User: The target is a KTSC domain-containing protein from Comamonadaceae.

Target sequence: MHYDKSLHRDHVKSEAVRSIGYDEREWVLQVRFNNGKLYNYFRVPPHEFHALRGAESIGAYLNREIKPYYEYEEAETEASGG

Starting antibody Fv, numbered sequentially along each chain: VH: EVQLVESGGGLIQPGGSLRLSCVVSGFTFDNSFTSWIRQAPGKGLEWVSVIAAGGGTFYADSVKGRFTISRDSSQNTLYLQMNSLRAEDTAVYYCARYSRYKAAWGQGTLVTVSS VL: DIQMTQSPSPLSASVGDRVTITCQASQDIGSFLNWYQQKPGKAPKLLIHDASSLQAGVPSRFSGSGSGTDFTFTISSLQPEDIATYYCQQRNPFSQTFGGGTKVEIK

The predicted pose of the binder on its target:
């Protein structure tokens, strides 16, 4: 079973990350990387998303606090970036 | 098909150490949480430890500092190293695989901690 | 650790009765709660994931509801094969603590 929604995402300044979005109802963090790939991270509490969004380095926070812990899957690539 | 098979249980004295193994198939560690859960004779289920999909580890308060969860992807094996064992650690130990939509459990291995 | 308070325990009911089991979490766990059935000598079997989603092959008489801290599991019409112990388990976000269990028996 997949998470198939395309979320609104805000662009960020990062060497690795283009944009991040969050589904507060389902607790899904959606990340568009600068290489074009789109990932869903599951069961991410709202406070973790807010910490990511407010981090000095979003890429570093993602690598340190998100990727080692949360279940994830690559989403289908959208026709246009966001 | 997902399968999990525990081994390594046995009789051990208090203060001793034991390592449990869980040989897995039908999934990769990268996309699943894998856990140890125990059940003392006649008692309920108690979560012990988990490795998250990305490799982060977490422990129940009752075992922190004494137990270590680890995995070896080349051997398809999850481990639980149990040190400083106590009588209250006596239980059947299950390994389990979780994703958002699925859970699979092994049949368990008995650990008895007794003088 | 998140505490899960499960009630009742035990529970006696007649075949055909509606059975209701509740779990209360010590903090908001979203909807990340599983329900399991365990029969003697067997590993637990997942019935419901994410509070309300039935596993494939699980009869429709089983259902679950709730979010936040309060969760309910229901068997709409108890059958003889439903005699078992039932557990809730939270998974928010990483720990996986269980309720104390509810042993369901036939009167």

All structures and binding effects here are computed predictions, with no experimental measurement behind them.

What does heavy-chain Tyr101→Asp do?

Expert: It underperforms the starting design in silico. This CDR-H3 tyrosine rests against target Met1 and hydrogen-bonds to its backbone. A short, charged aspartate may be a poor substitute, but the mutant cannot be placed reliably on the target, so its contacts are unknown.

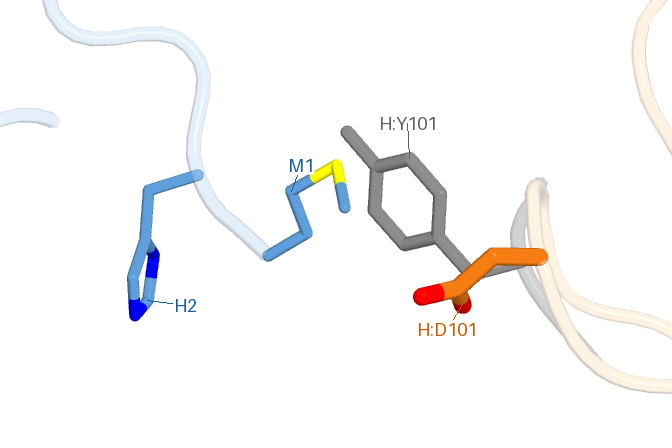
Heavy-chain Tyr101→Asp is overlaid on the earlier pose near target Met1 and His2, with the old side chain gray, the new one orange and target residues blue. Throughout, dashed lines are the polar contacts of just the one model drawn; the description keeps to bonds found in a majority of the models.

User: What about heavy-chain Asp30→Glu, Gly56→Ser and Tyr101→Arg together?

Expert: The combination is expected to hurt. Originally, Asp30 in CDR-H1 grazes target Tyr72, Gly56 in CDR-H2 makes a backbone hydrogen bond with target Pro68, and Tyr101 meets target Met1. The mutant's pose is uncertain and no single mutation can be blamed. The starting design remains the working design.

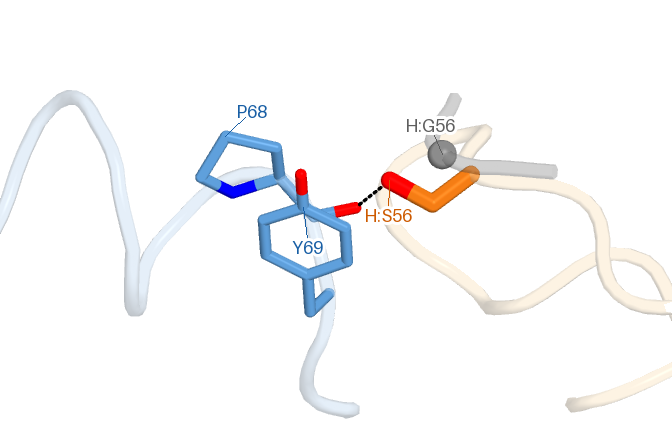
Heavy-chain Gly56→Ser is shown with target Pro68 and Tyr69.

User: And heavy-chain Ser99→Asn?

Expert: It is computed to be neutral and is not kept. Both small polar side chains only brush target Glu71 from CDR-H3.

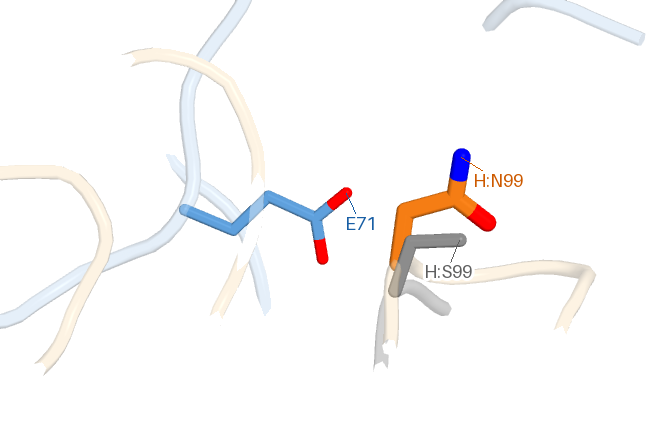
Heavy-chain Ser99→Asn is shown beside target Glu71.

User: How does light-chain Asn92→Leu fare?

Expert: This mutant outperforms in silico and becomes the working design. Both residues lie against target Trp27 from CDR-L3, but nonpolar leucine probably suits the indole ring better than an amide does. Light-chain Pro93 also gains contact with target Arg43, while heavy-chain Gly54 loses its backbone hydrogen bond to target Pro68.

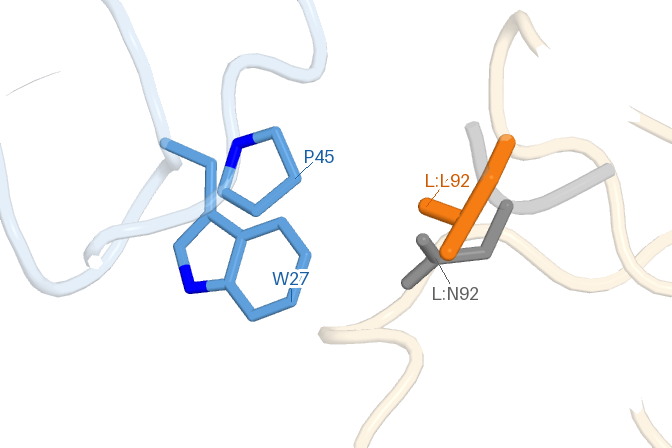
Light-chain Asn92→Leu is shown with target Trp27 and Pro45.

User: What if heavy-chain Phe33→Leu and Arg100→Asn are combined with light-chain Leu92→Ile?

Expert: That is computed to be unfavorable, so Leu92 stays and the other mutations are dropped. Heavy-chain Arg100 in CDR-H3 lies against target Phe42 and Glu71, makes backbone hydrogen bonds with Arg43 and Glu71, and forms a salt bridge with Glu73. Asparagine, shorter and uncharged, merely skims target Met1.

In CDR-H1, Phe33's packing against target Tyr70 and Glu71 gives way to faint contacts with Arg43 and Glu71. Light-chain Ile92 still meets target Trp27. The heavy-chain Tyr101 bond to target Met1 and the light-chain Asp50 salt bridge to target Arg43 also disappear. Losing Arg100 is a plausible cause, though it is not isolated.

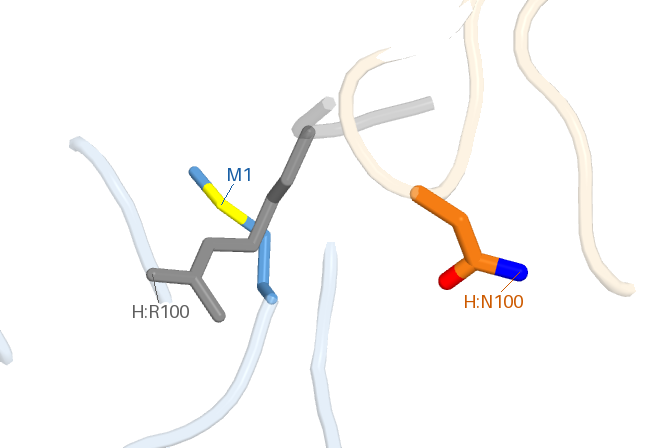
Heavy-chain Arg100→Asn is shown near target Met1, with the earlier binder overlaid on the new pose.

User: What happens with light-chain Asp50→Thr?

Expert: Little change is predicted, and Asp50 stays. Threonine gives up this CDR-L2 residue's salt bridge with target Arg43, and heavy-chain Arg100 loses its backbone hydrogen bond there too. Perhaps the ion pair earns little more than it costs to shed water.

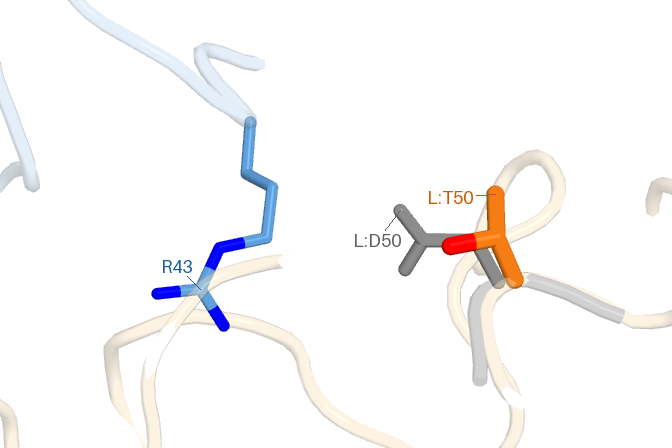
Light-chain Asp50→Thr is shown with target Arg43.

User: And heavy-chain Gly54→Phe?

Expert: It underperforms in silico and is discarded. The glycine lightly touches target Lys67 and Pro68, whereas phenylalanine reaches target Tyr72. The new contact does not explain the setback, but this part of CDR-H2 may need glycine's backbone freedom.

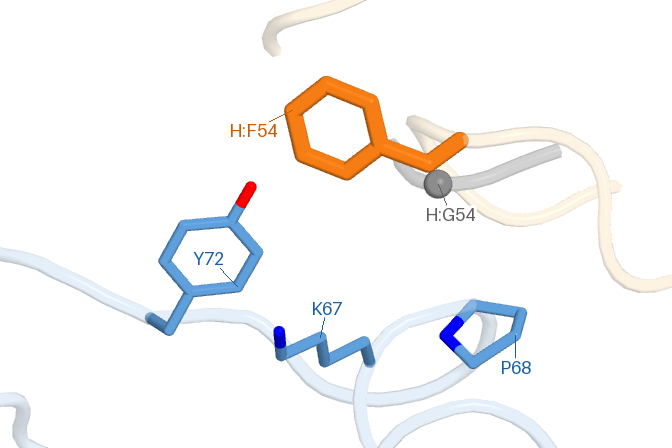
Heavy-chain Gly54→Phe is shown with target Lys67, Pro68 and Tyr72.

User: What does light-chain Arg91→Gly do?

Expert: It is expected to help greatly, and it joins Leu92 in the working design. Arg91 in CDR-L3 puts a positive charge close to target Arg43. Glycine removes that likely repulsion and keeps the backbone hydrogen bond to Arg43, which needs no binder side chain. Heavy-chain Arg100 now settles against target Arg43 and gains a salt bridge with Glu71, although light-chain Pro93 loses its Arg43 contact.

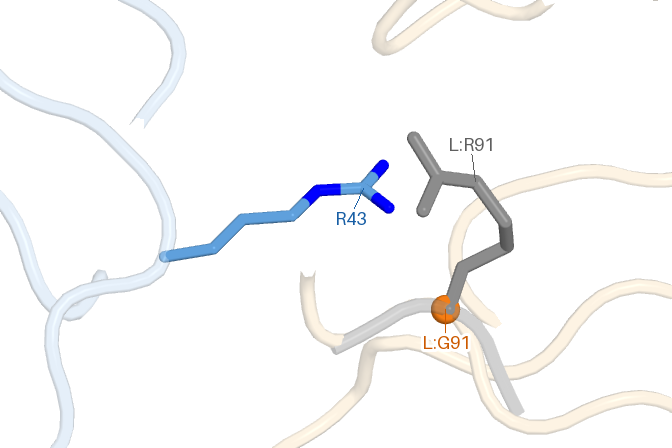
Light-chain Arg91→Gly is shown with target Arg43.

User: How about heavy-chain Tyr101→Lys?

Expert: The mutation is computed to be unfavorable, so tyrosine stays. Its ring rests against target Met1, while lysine only brushes Met1 and Arg43. The weaker contact with the target's N-terminus may be the cost.

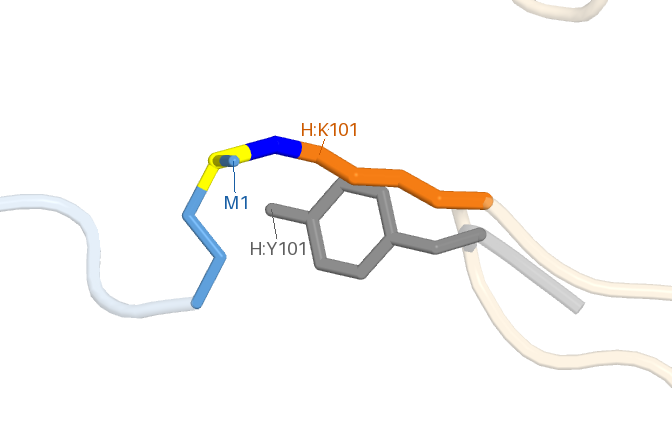
Heavy-chain Tyr101→Lys is shown beside target Met1.

User: What of heavy-chain Asn31→Asp with light-chain Asp28→Tyr and Leu92→Ile?

Expert: Together they underperform in silico, and none is kept. Heavy-chain position 31 in CDR-H1 makes no lasting contact either way. Light-chain positions 28, in CDR-L1, and 92 both stay against target Trp27, and light-chain Pro93 regains target Arg43. These contacts leave the result unexplained. Ile92 appears in both this mutant and an earlier unfavorable one, but never alone.

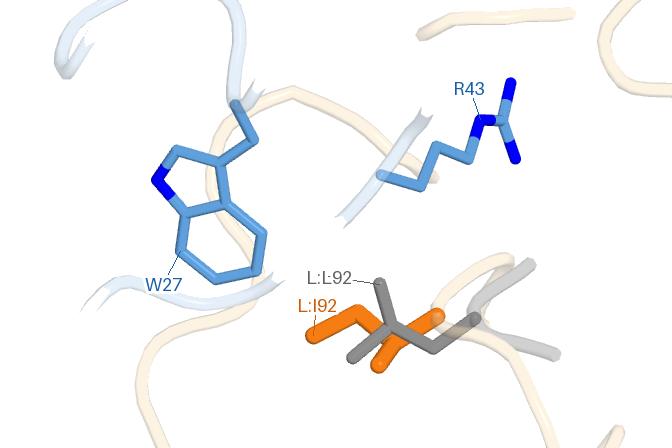
Light-chain Leu92→Ile is shown with target Trp27 and Arg43.

User: And heavy-chain Thr57→Ile and Ser99→Asn with light-chain Gly30→Asn?

Expert: This set is computed to be favorable, and all three enter the working design. In CDR-L1, Gly30 only grazes target Trp27, whereas asparagine lies against it and hydrogen-bonds to the backbone of target Arg25. Heavy-chain positions 57, in CDR-H2, and 99 keep their faint contacts with target Tyr69 and Glu71, respectively.

Elsewhere in the heavy chain, Asn31 gains packing and a hydrogen bond to the backbone of target Tyr72, and Ala53 meets target Glu71. Phe33 loses its packing against target Glu71, as does Arg100 against target Arg43. Light-chain Asn30 is an attractive explanation, since Ser99→Asn was neutral earlier, but the credit cannot be assigned.

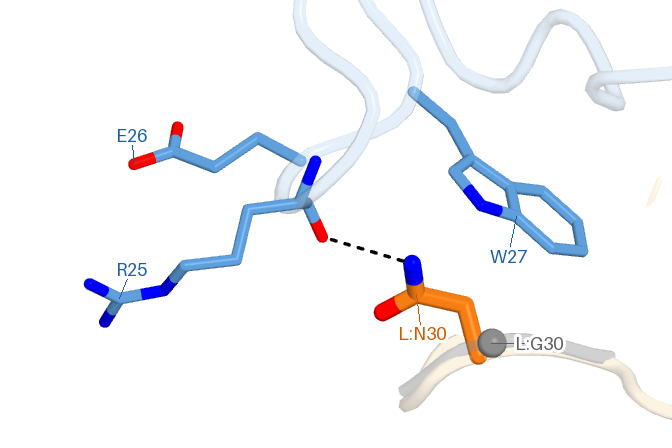
Light-chain Gly30→Asn is shown with target Arg25, Glu26 and Trp27.

User: What about heavy-chain Asp30→Ser?

Expert: No real difference is expected, and Asp30 stays. Neither side chain holds a contact with the target, so this CDR-H1 charge seems to matter little.

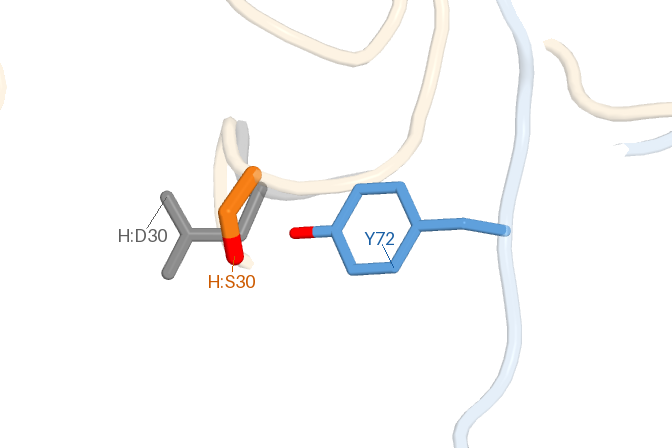
Heavy-chain Asp30→Ser is shown near target Tyr72.

User: How does heavy-chain Tyr101→Lys behave in the current working design?

Expert: Here it performs about equally in silico and is not adopted. Tyrosine now contributes a hydrogen bond to the backbone of target Met1 without the earlier packing, and lysine makes that bond too. The cost of this mutation apparently depends on the surrounding interface.

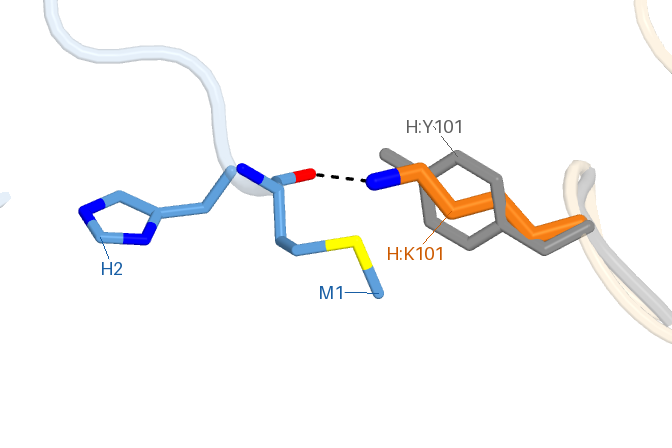
Heavy-chain Tyr101→Lys is shown with target Met1 and His2.

User: And heavy-chain Phe58→Ala?

Expert: The computed effect is neutral, so Phe58 remains. Alanine loses the CDR-H2 ring's contact with target Tyr69. Heavy-chain Asn31 and Ala53 also let go of target Tyr72 and Glu71, while heavy-chain Phe33 regains Glu71. The contacts do not show why so much can be lost so cheaply.

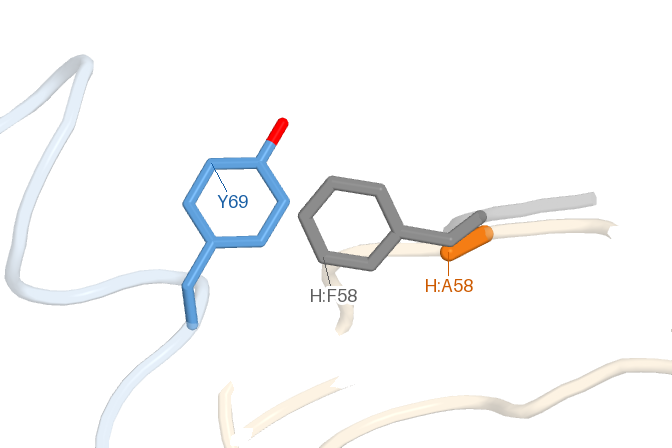
Heavy-chain Phe58→Ala is shown with target Tyr69.

User: What do heavy-chain Gly56→Glu and Arg100→Tyr do alongside light-chain Phe32→Leu?

Expert: They are expected to hurt severely and are rejected. In the working design, Gly56 bonds backbone to backbone with target Pro68, Arg100 forms salt bridges with target Glu71 and Glu73, and Phe32 in CDR-L1 lies against target Trp27 and Arg43. The mutant adds bulk and charge to CDR-H2, removes the arginine's positive charge and replaces an aromatic ring. Any of these could matter, and no dependable pose emerges to separate them.

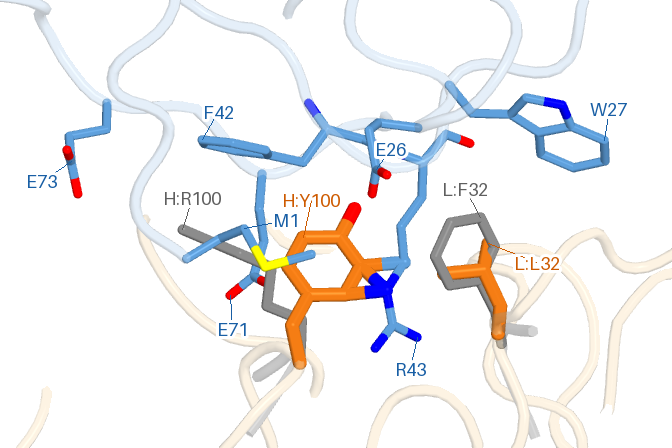
Heavy-chain Arg100→Tyr and light-chain Phe32→Leu are shown with target Met1, Glu26, Trp27, Phe42, Arg43, Glu71 and Glu73.

User: How does light-chain Phe94→Pro fare?

Expert: It comes out level in silico and is not kept. Phenylalanine in CDR-L3 leans on target Tyr70, while proline makes no persistent contact, suggesting that this aromatic pairing is dispensable.

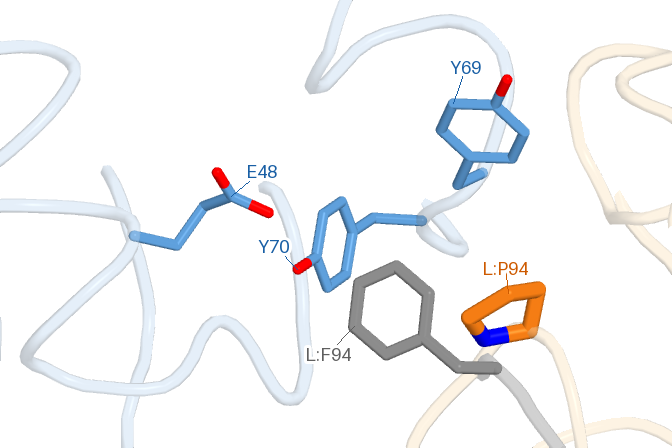
Light-chain Phe94→Pro is shown with target Glu48, Tyr69 and Tyr70.

User: What about light-chain Asp28→Trp?

Expert: It is expected neither to help nor to hurt, and Asp28 stays. Both residues touch target Trp27, so a larger nonpolar surface seems to add little from this position.

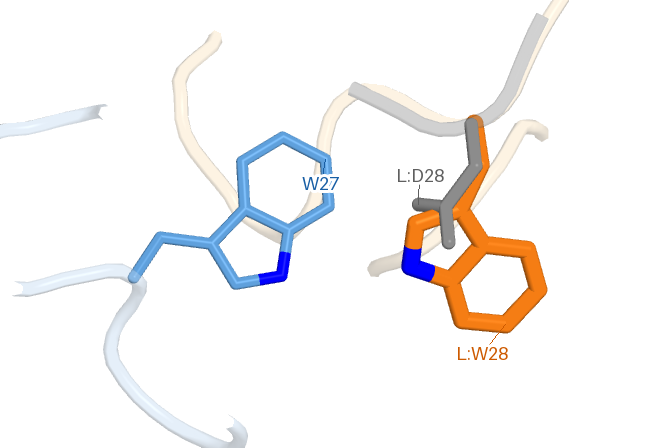
Light-chain Asp28→Trp is shown beside target Trp27.

User: And light-chain Ser31→Lys?

Expert: This is computed to be neutral and is left out. Serine in CDR-L1 has no stable partner, while lysine forms a salt bridge with target Glu26. Restraining a flexible side chain and displacing water may cancel the benefit.

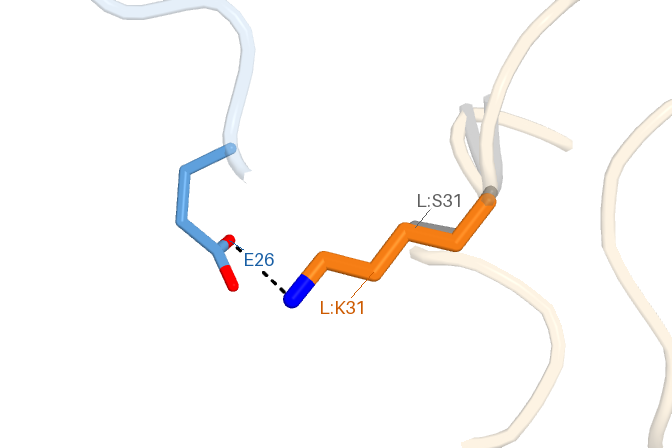
Light-chain Ser31→Lys is shown with target Glu26.

User: Which design is best overall, and what does this target want from a binder?

Expert: The best carries heavy-chain Thr57→Ile and Ser99→Asn with light-chain Gly30→Asn, Arg91→Gly and Asn92→Leu. It far outperforms the starting design in silico, and its interface is predicted with confidence.

Final sequence: VH: EVQLVESGGGLIQPGGSLRLSCVVSGFTFDNSFTSWIRQAPGKGLEWVSVIAAGGGIFYADSVKGRFTISRDSSQNTLYLQMNSLRAEDTAVYYCARYNRYKAAWGQGTLVTVSS VL: DIQMTQSPSPLSASVGDRVTITCQASQDINSFLNWYQQKPGKAPKLLIHDASSLQAGVPSRFSGSGSGTDFTFTISSLQPEDIATYYCQQGLPFSQTFGGGTKVEIK

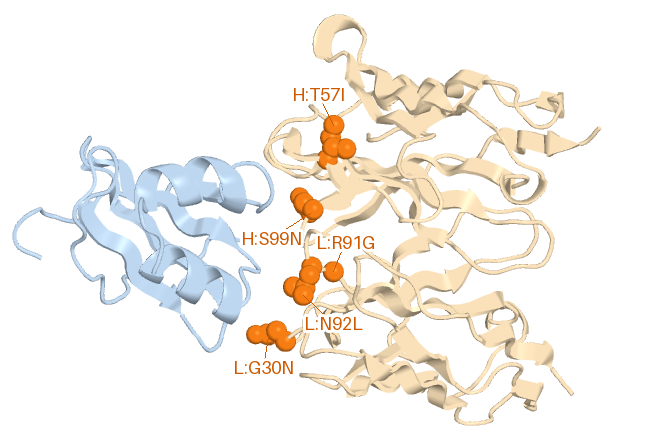
The whole final complex is shown with the target pale blue, the binder pale orange and side chains that differ from the start as orange spheres.

The predictions most clearly favor glycine over arginine at light-chain 91, preserving the backbone hydrogen bond to target Arg43 without a competing positive charge. Around target Trp27, they favor nonpolar leucine at light-chain 92, in a patch that includes light-chain Phe32 and Asn30, whose amide can also reach the target backbone.

On the heavy chain, they favor keeping Arg100, long and positive, against target Glu71 and Glu73, and small, flexible glycines at 54 to 56 along the backbone of target Pro68. The evidence for Arg100, Gly56 and light-chain Phe32 and Asn30 comes only from combined mutations, and Gly55 is untested. Tyrosine is the safest choice at heavy-chain 101, facing target Met1.

The changes to avoid are a bulky ring at heavy-chain 54, aspartate at heavy-chain 101 and arginine at light-chain 91. The salt bridges from light-chain 31 and 50, and the rings at heavy-chain 58 and light-chain 94, each make little predicted difference when changed alone.